Side-chain edits in a minibinder against the bacterial chaperone Skp

An aspartate set among leucines marks the helical site that this 80-residue minibinder was modelled to occupy on the molecular chaperone Skp. All structures and binding effects described here were predicted by computation, and none was measured at the bench.

Target sequence: MKKVVNSALLILSMLAVPFAANAADKIVVVDMQKVFEQLPQRETVAQAINAEFGDRIAEVQKMQDDLRADMEKQQRDAALMNDKQKTDLARQIEGAQADLQLKGKALDEDLRRRQGEEQNKLLMQVQQAINALAEKEQYDLIIQRGAVVFASEKTDISDKVVEALSKGK

Starting binder sequence: SPKSPFDLFLFYKREAEKVKDGEEYIALYERLNEEFKRRLEEAKRNGGSPEEIRKLRNFYRFANFEVFRGKLRAEEAARR

Structure prediction before any mutation:
Amino acid sequence: MKKVVNSALLILSMLAVPFAANAADKIVVVDMQKVFEQLPQRETVAQAINAEFGDRIAEVQKMQDDLRADMEKQQRDAALMNDKQKTDLARQIEGAQADLQLKGKALDEDLRRRQGEEQNKLLMQVQQAINALAEKEQYDLIIQRGAVVFASEKTDISDKVVEALSKGK
Amino acid sequence: SPKSPFDLFLFYKREAEKVKDGEEYIALYERLNEEFKRRLEEAKRNGGSPEEIRKLRNFYRFANFEVFRGKLRAEEAARR
């Protein structure tokens, strides 16, 4: 009788250990779009990019204005110009159009590259903050909020991620 | 209350992303460019700080470039 009771208690204790070890998984959600849109670093980066490209943008704007002036002269003064003057102005306009297209496209490509580089740096910083929060809070799984039908406010860590990135600066 | 230059630019960028018509895209950025030009001229008249004037100038230039990019894309689409 004592031997059977002791064996039953040991078996029951071994079965209870899995229940004590089966703490509920910590599953949370994050809205990555909300995180990116609320980062104060976005404004600082945008201002730095705008300052970096400001002079090149002003150059393209001047090229547009100069081209417009030449095209207006061509239209206004056509009857007053000899054949050489007409030909020279037409070639100048054609060259200015080609230069504008080349410099404008180069500027657009460089601007897109720089914006992409900064977006990738922000993505890495967000991922690092999420990983640090997951380690600290012992999160087992983090899901993009758009992938779930329902998540309570308690499970949404988006504001914590924004806060961590804001204070980390 | 008036939006900061960055918040104003972000609003117009989001509106421009919704528009499929190239002329509407250009018109949105033309309105933004005019607003930044107005704020820049006002800041210069009212003795705004050098930092404020520089920031507004850069946003004005950037809005102007978005108009130009819209025109380039419209020309490319017309060639197809």
């Amino acid at each position: 009788m004592k031997k059977v009771v002791n064996s039953a208690l040991l078996i029951l204790s071994m079965l209870a250990v899995p229940f004590a070890a089966n703490a509920a998984d910590k599953i949370v959600v994050v809205d990555m779009q909300k995180v990116f849109e609320q980062l104060p670093q976005r404004e600082t980066v945008a201002q730095a990019i705008n300052a970096e490209f400001g002079d090149r943008i002003a150059e393209v704007q001047k090229m547009q204005d100069d081209l417009r002036a030449d095209m207006e002269k061509q239209q206004r003064d056509a009857a007053l110009m000899n054949d050489k003057q007409k030909t020279d102005l037409a070639r100048q306009i054609e060259g200015a159009q080609a230069d504008l297209q080349l410099k404008g496209k180069a500027l657009d490509e460089d601007l897109r590259r720089r914006q992409g580089e900064e977006q990738n740096k922000l993505l890495m910083q967000v991922q690092q903050a999420i990983n640090a929060l997951a380690e600290k809070e012992q999160y087992d799984l983090i899901i993009q909020r758009g992938a779930v039908v329902f998540a309570s406010e308690k499970t949404d860590i988006s504001d914590k991620v924004v806060e961590a990135l804001s204070k980390g600066k | 209350s008036p939006k900061s230059p960055f918040d104003l630019f972000l609003f117009y960028k989001r509106e421009a992303e919704k528009v499929k018509d190239g002329e509407e895209y250009i018109a949105l950025y033309e309105r933004l460019n005019e607003e930044f030009k107005r704020r820049l001229e006002e800041a210069k008249r009212n003795g705004g700080s050098p930092e404020e004037i520089r920031k507004l100038r850069n946003f004005y230039r950037f809005a102007n470039f978005e108009v130009f990019r819209g025109k380039l894309r419209a020309e490319e689409a017309a060639r197809r």

That aspartate, Skp Asp108, formed a salt bridge with binder Arg69 in the starting model. The binder's third helix supplied most of the interface, while its first helix lay near Skp Arg42. Each variant carried one binder edit and was compared with the reference, the best design up to that point. Edits were carried forward only where stated.

1. Phenylalanine in place of Asn64 was predicted to destabilize the complex severely. The asparagine had rested against Skp Gln61, whereas the variant could not be placed reliably on the target. A bulky ring may fit poorly beside this polar side chain.

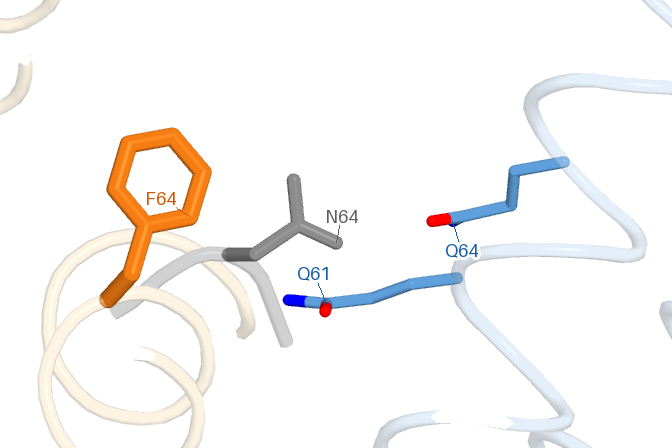
Phenylalanine in place of Asn64 near Skp Gln61 and Gln64, with the old side chain gray, the new one orange and target residues blue. Only one of the repeated predictions is pictured each time, with dashes for its possible hydrogen bonds; the text counts only contacts that most of the models share.

2. With histidine in place of Arg73, predicted binding was essentially unchanged. The arginine had sat near the like charge of Skp Arg112, and histidine instead hydrogen-bonded to Skp Asp108. The exchange looked chemically favorable, but the contacts did not explain why it brought no gain.

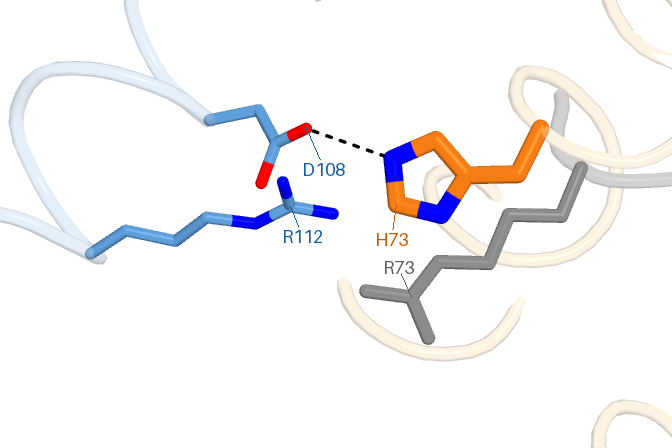
Histidine in place of Arg73, with Skp Asp108 and Arg112.

3. Glutamate in place of Arg14 left predicted binding about the same. Packing and a salt bridge with Skp Glu37 gave way to a pairing of negative charges, while binder Glu75 gained a hydrogen bond to Skp Gln101. Either that bond compensated or the original bridge contributed little.

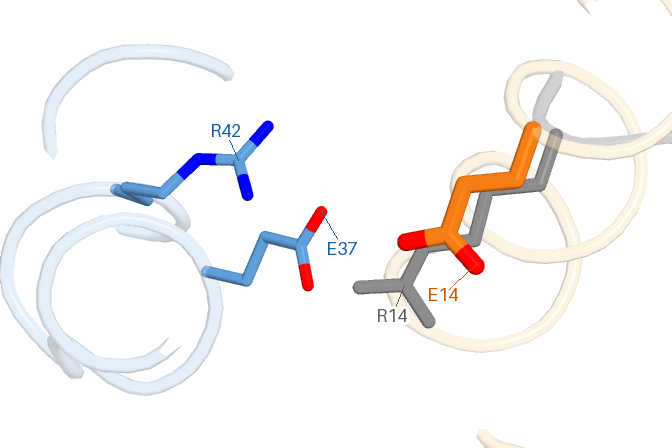
Glutamate in place of Arg14, with Skp Glu37 and Arg42.

4. Leucine in place of Arg61 was predicted to stabilize the complex. Arginine had touched Skp Ala58; leucine reached Ile57 as well, and neighboring binder Phe62 gained contacts with Skp Ile49 and Phe53. Leucine's shape and nonpolar character probably suited this patch and let the helix settle closer. This variant became the reference.

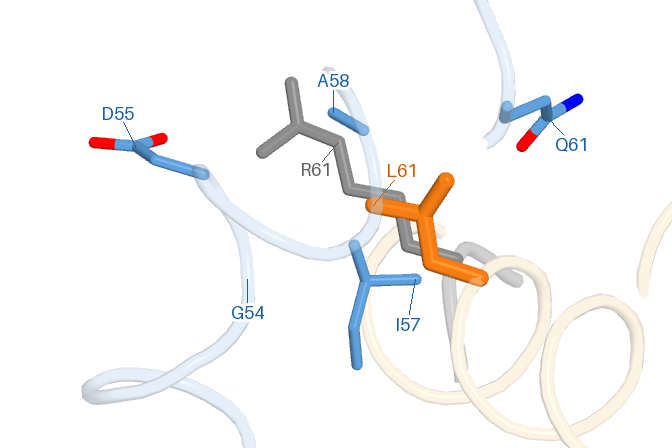
Leucine in place of Arg61, with Skp Gly54, Asp55, Ile57, Ala58 and Gln61.

5. Leucine in place of Phe65 sharply reduced predicted binding. The ring had nestled among Skp Ile57, Leu107, Asp108 and Leu111, and without it no convincing bound arrangement emerged. Although also hydrophobic, leucine may be too small, or insufficiently flat, to span this surface.

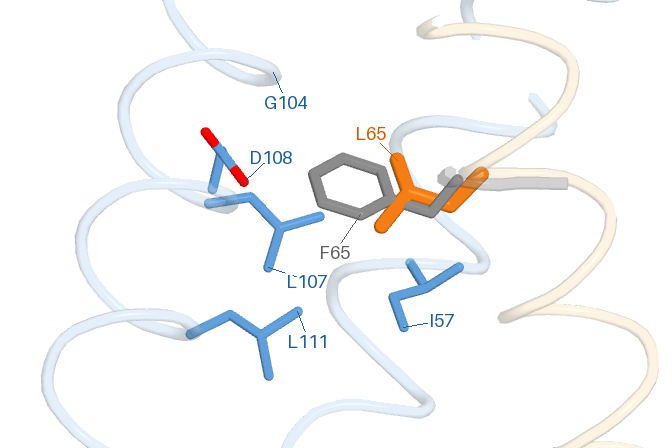
Leucine in place of Phe65, with Skp Ile57, Gly104, Leu107, Asp108 and Leu111.

6. Predicted binding was reduced with phenylalanine in place of Arg79. The arginine had only grazed Skp Gln101, and the ring found no lasting partner on the target. So marginal a contact did not readily account for the decline.

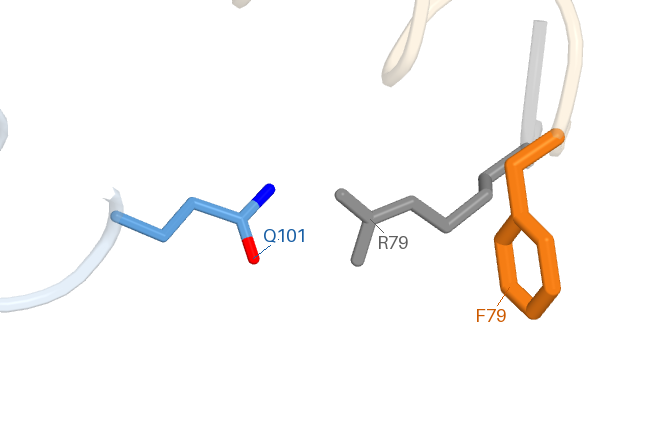
Phenylalanine in place of Arg79, with Skp Gln101.

7. Glutamate in place of Arg69 was predicted to destabilize the complex strongly. Arginine had packed and paired with Skp Asp108, despite lying near Arg112, whereas the variant's position on Skp was uncertain. Reversing the charge presumably turned attraction to Asp108 into repulsion, outweighing any benefit near Arg112.

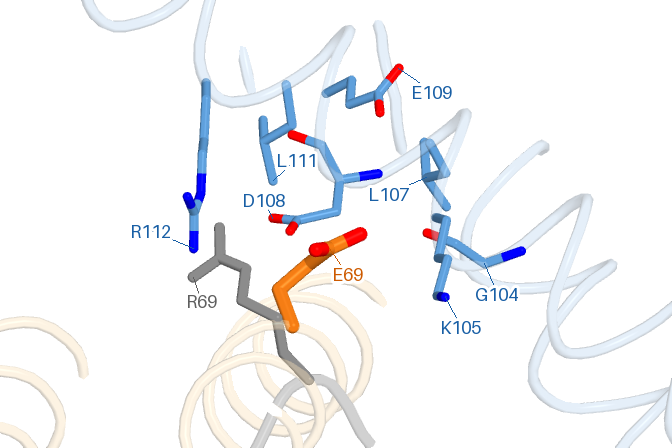
Glutamate in place of Arg69, overlaid on the reference pose, with Skp Gly104, Lys105, Leu107, Asp108, Glu109, Leu111 and Arg112.

8. Isoleucine in place of Leu10 had no appreciable effect on predicted binding. In the reference, leucine merely brushed Skp Arg42, and isoleucine made no consistent target contact. The position was probably too peripheral for the different branching to matter.

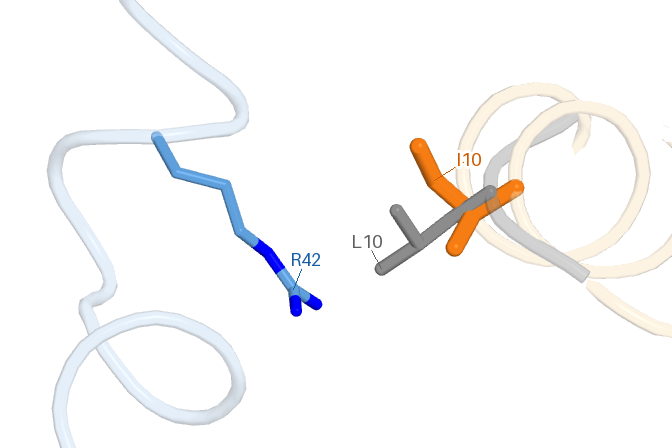
Isoleucine in place of Leu10, with Skp Arg42.

9. With methionine in place of Phe62, predicted binding was improved. Methionine kept the ring's contacts with Skp Asn50, Ile57 and Leu111 but gave up Ile49 and Phe53, while binder Phe59 came to rest on Skp Gln47. A slimmer, flexible hydrophobic chain may have seated the helix more comfortably, even though it touched less of the target itself. This variant, which retained Leu61, became the reference.

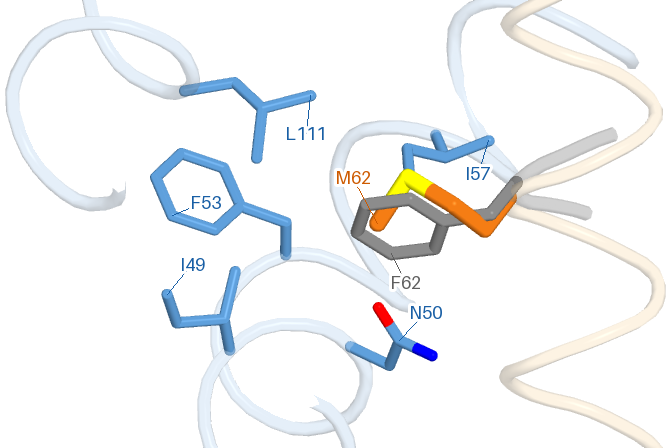
Methionine in place of Phe62, with Skp Ile49, Asn50, Phe53, Ile57 and Leu111.

10. Leucine in place of Lys55 left predicted binding much as it was. Both side chains leaned on Skp Gln47, and binder Tyr60 gained packing against Skp Gln61. The Gln47 contact apparently needed no positive charge, since a hydrocarbon chain served equally well.

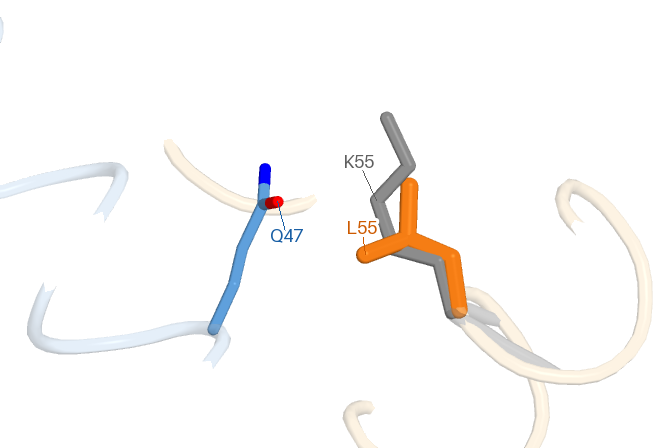
Leucine in place of Lys55, with Skp Gln47.

11. Asparagine in place of Phe6 greatly reduced predicted binding. The ring had covered Skp Arg42, Glu43 and Ala46, but asparagine reached only Glu43. On the third helix, binder Arg57 lost its salt bridge to Skp Asp55, Phe59 its contact with Skp Gln47, and Tyr60 its hydrogen bond to Skp Gln61. New contacts from binder Leu61 and Asn64 to Skp Gln61, and from binder Phe65 to Skp Val60, did not compensate. The ring therefore seemed to help orient the whole binder.

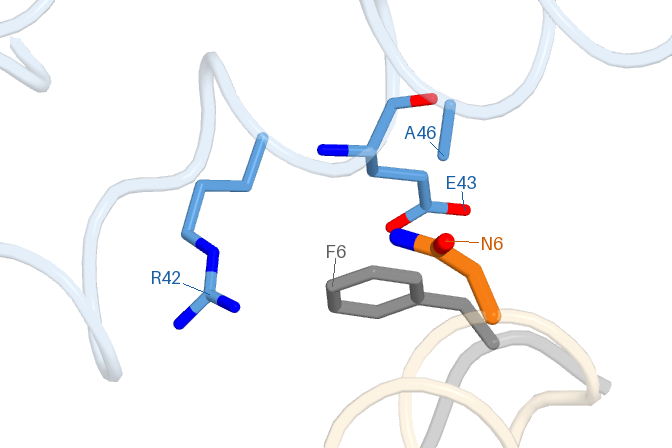
Asparagine in place of Phe6, with Skp Arg42, Glu43 and Ala46.

12. A large destabilization of the complex was predicted for alanine in place of Phe68. Phenylalanine had occupied the space bounded by Skp Val60, Gln64, Leu100 and Gly104, and the variant yielded no dependable binding geometry. Glycine, lacking a side chain, leaves room for a ring, and a methyl group probably could not fill it.

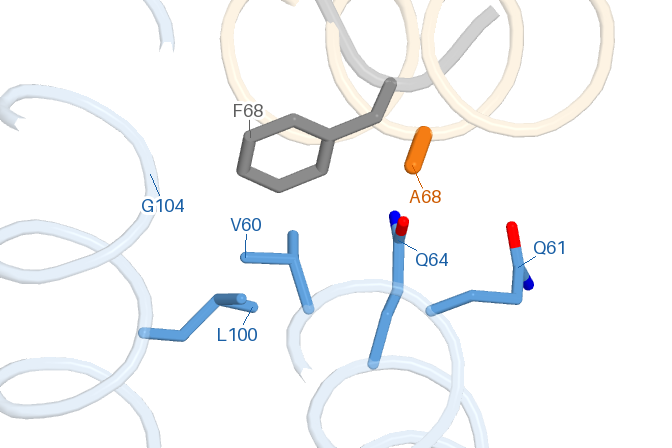
Alanine in place of Phe68, with Skp Val60, Gln61, Gln64, Leu100 and Gly104.

13. With isoleucine in place of Leu61, predicted binding was sharply reduced. Leucine had lain across Skp Gly54, Ile57 and Ala58, whereas isoleucine kept only Ile57. Binder Arg57 also parted from Skp Asp55, and binder Phe59 from Skp Gln47. Because the isomers differ in where they branch, shape appeared to matter here beyond hydrophobicity.

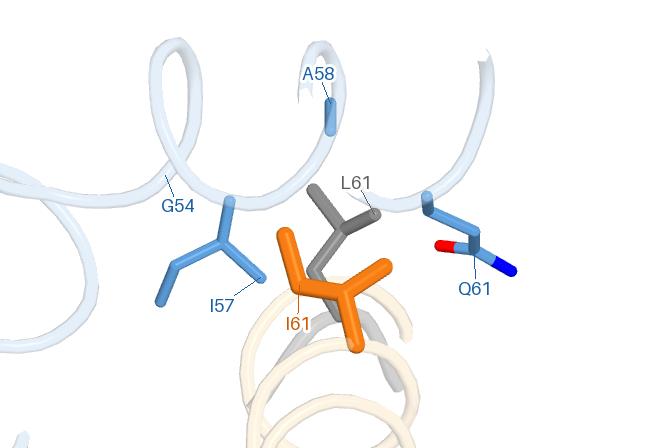
Isoleucine in place of Leu61, with Skp Gly54, Ile57, Ala58 and Gln61.

14. Threonine in place of Leu72 made little difference to predicted binding. Leucine's packing on Skp Gln101 disappeared, with no persistent contact to replace it. Binder Tyr60 gained packing on Skp Gln61, while binder Phe68 lost touch with Skp Val60. The leucine seemed to be a dispensable rim contact.

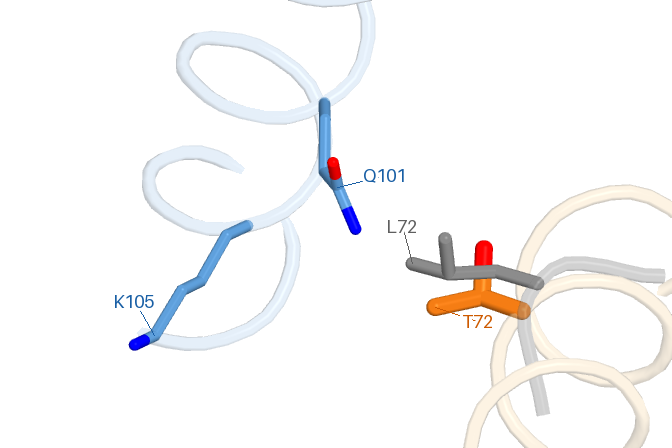
Threonine in place of Leu72, with Skp Gln101 and Lys105.

15. Asparagine in place of Phe65 was predicted to destabilize the complex severely. With the ring gone from Skp Ile57, Leu107, Asp108 and Leu111, the binder again had no well-defined placement. A small polar amide is a poor match for this largely nonpolar surface, and the similar result with leucine suggested a need for the ring's size and shape.

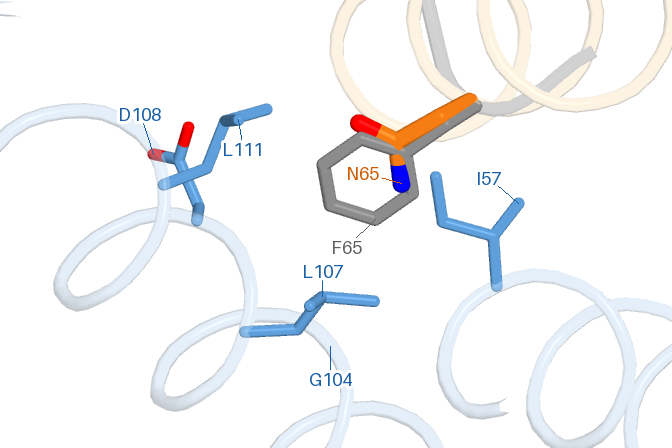
Asparagine in place of Phe65, overlaid on the reference pose, with Skp Ile57, Gly104, Leu107, Asp108 and Leu111.

16. Predicted binding fell steeply with tryptophan in place of Arg57. Arginine had formed a salt bridge with Skp Asp55, whereas tryptophan held no stable contact with the target. Loss of the charge pair was the likely cause, though the added bulk may have contributed.

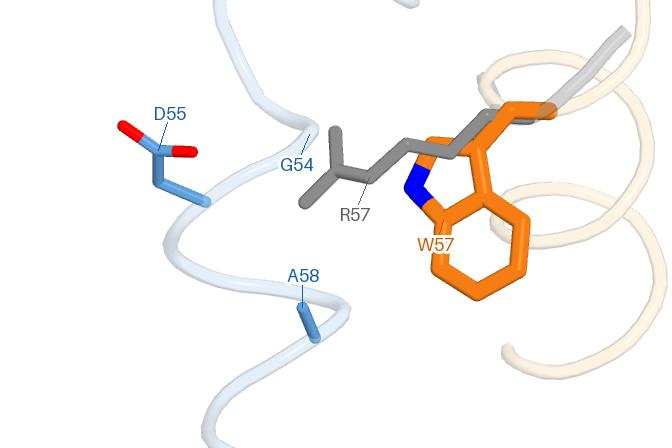
Tryptophan in place of Arg57, with Skp Gly54, Asp55 and Ala58.

The best design was variant 9, carrying leucine in place of Arg61 and methionine in place of Phe62. Its predicted binding was much improved over the start, and its interface was modelled with confidence.

Final binder sequence: SPKSPFDLFLFYKREAEKVKDGEEYIALYERLNEEFKRRLEEAKRNGGSPEEIRKLRNFYLMANFEVFRGKLRAEEAARR

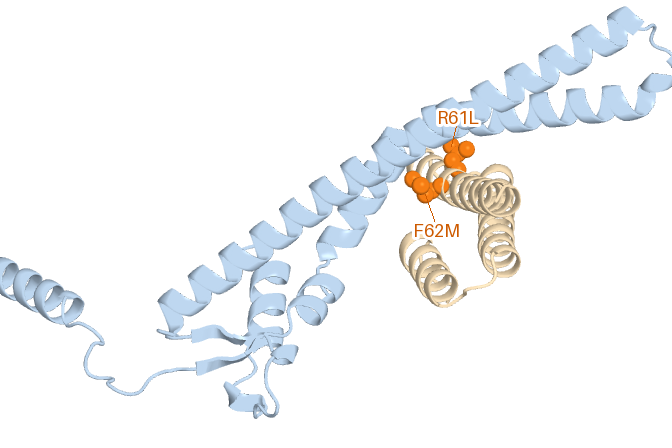
The final complex, with Skp pale blue, the binder pale orange and the side chains that differ from the start as orange spheres.

Overall, the predictions favored a nonpolar strip on the binder's third helix. Phe65 lay against Skp Ile57, Leu107 and Leu111, and Phe68 beside Skp Val60, Leu100 and Gly104. Binder position 61 preferred leucine over Skp Gly54, Ile57 and Ala58, and position 62 preferred flexible methionine near Skp Asn50 and Leu111. From the first helix, Phe6 added a ring against Skp Arg42, Glu43 and Ala46. Positive charges were favored at binder positions 57 and 69, facing Skp Asp55 and Asp108, whereas positions 10, 14, 55, 72 and 73 tolerated the edits tried. The predictions argued against shrinking binder Phe6, Phe65 or Phe68, placing isoleucine at 61 or an acid at 69, and introducing aromatic rings at 57, 64 or 79.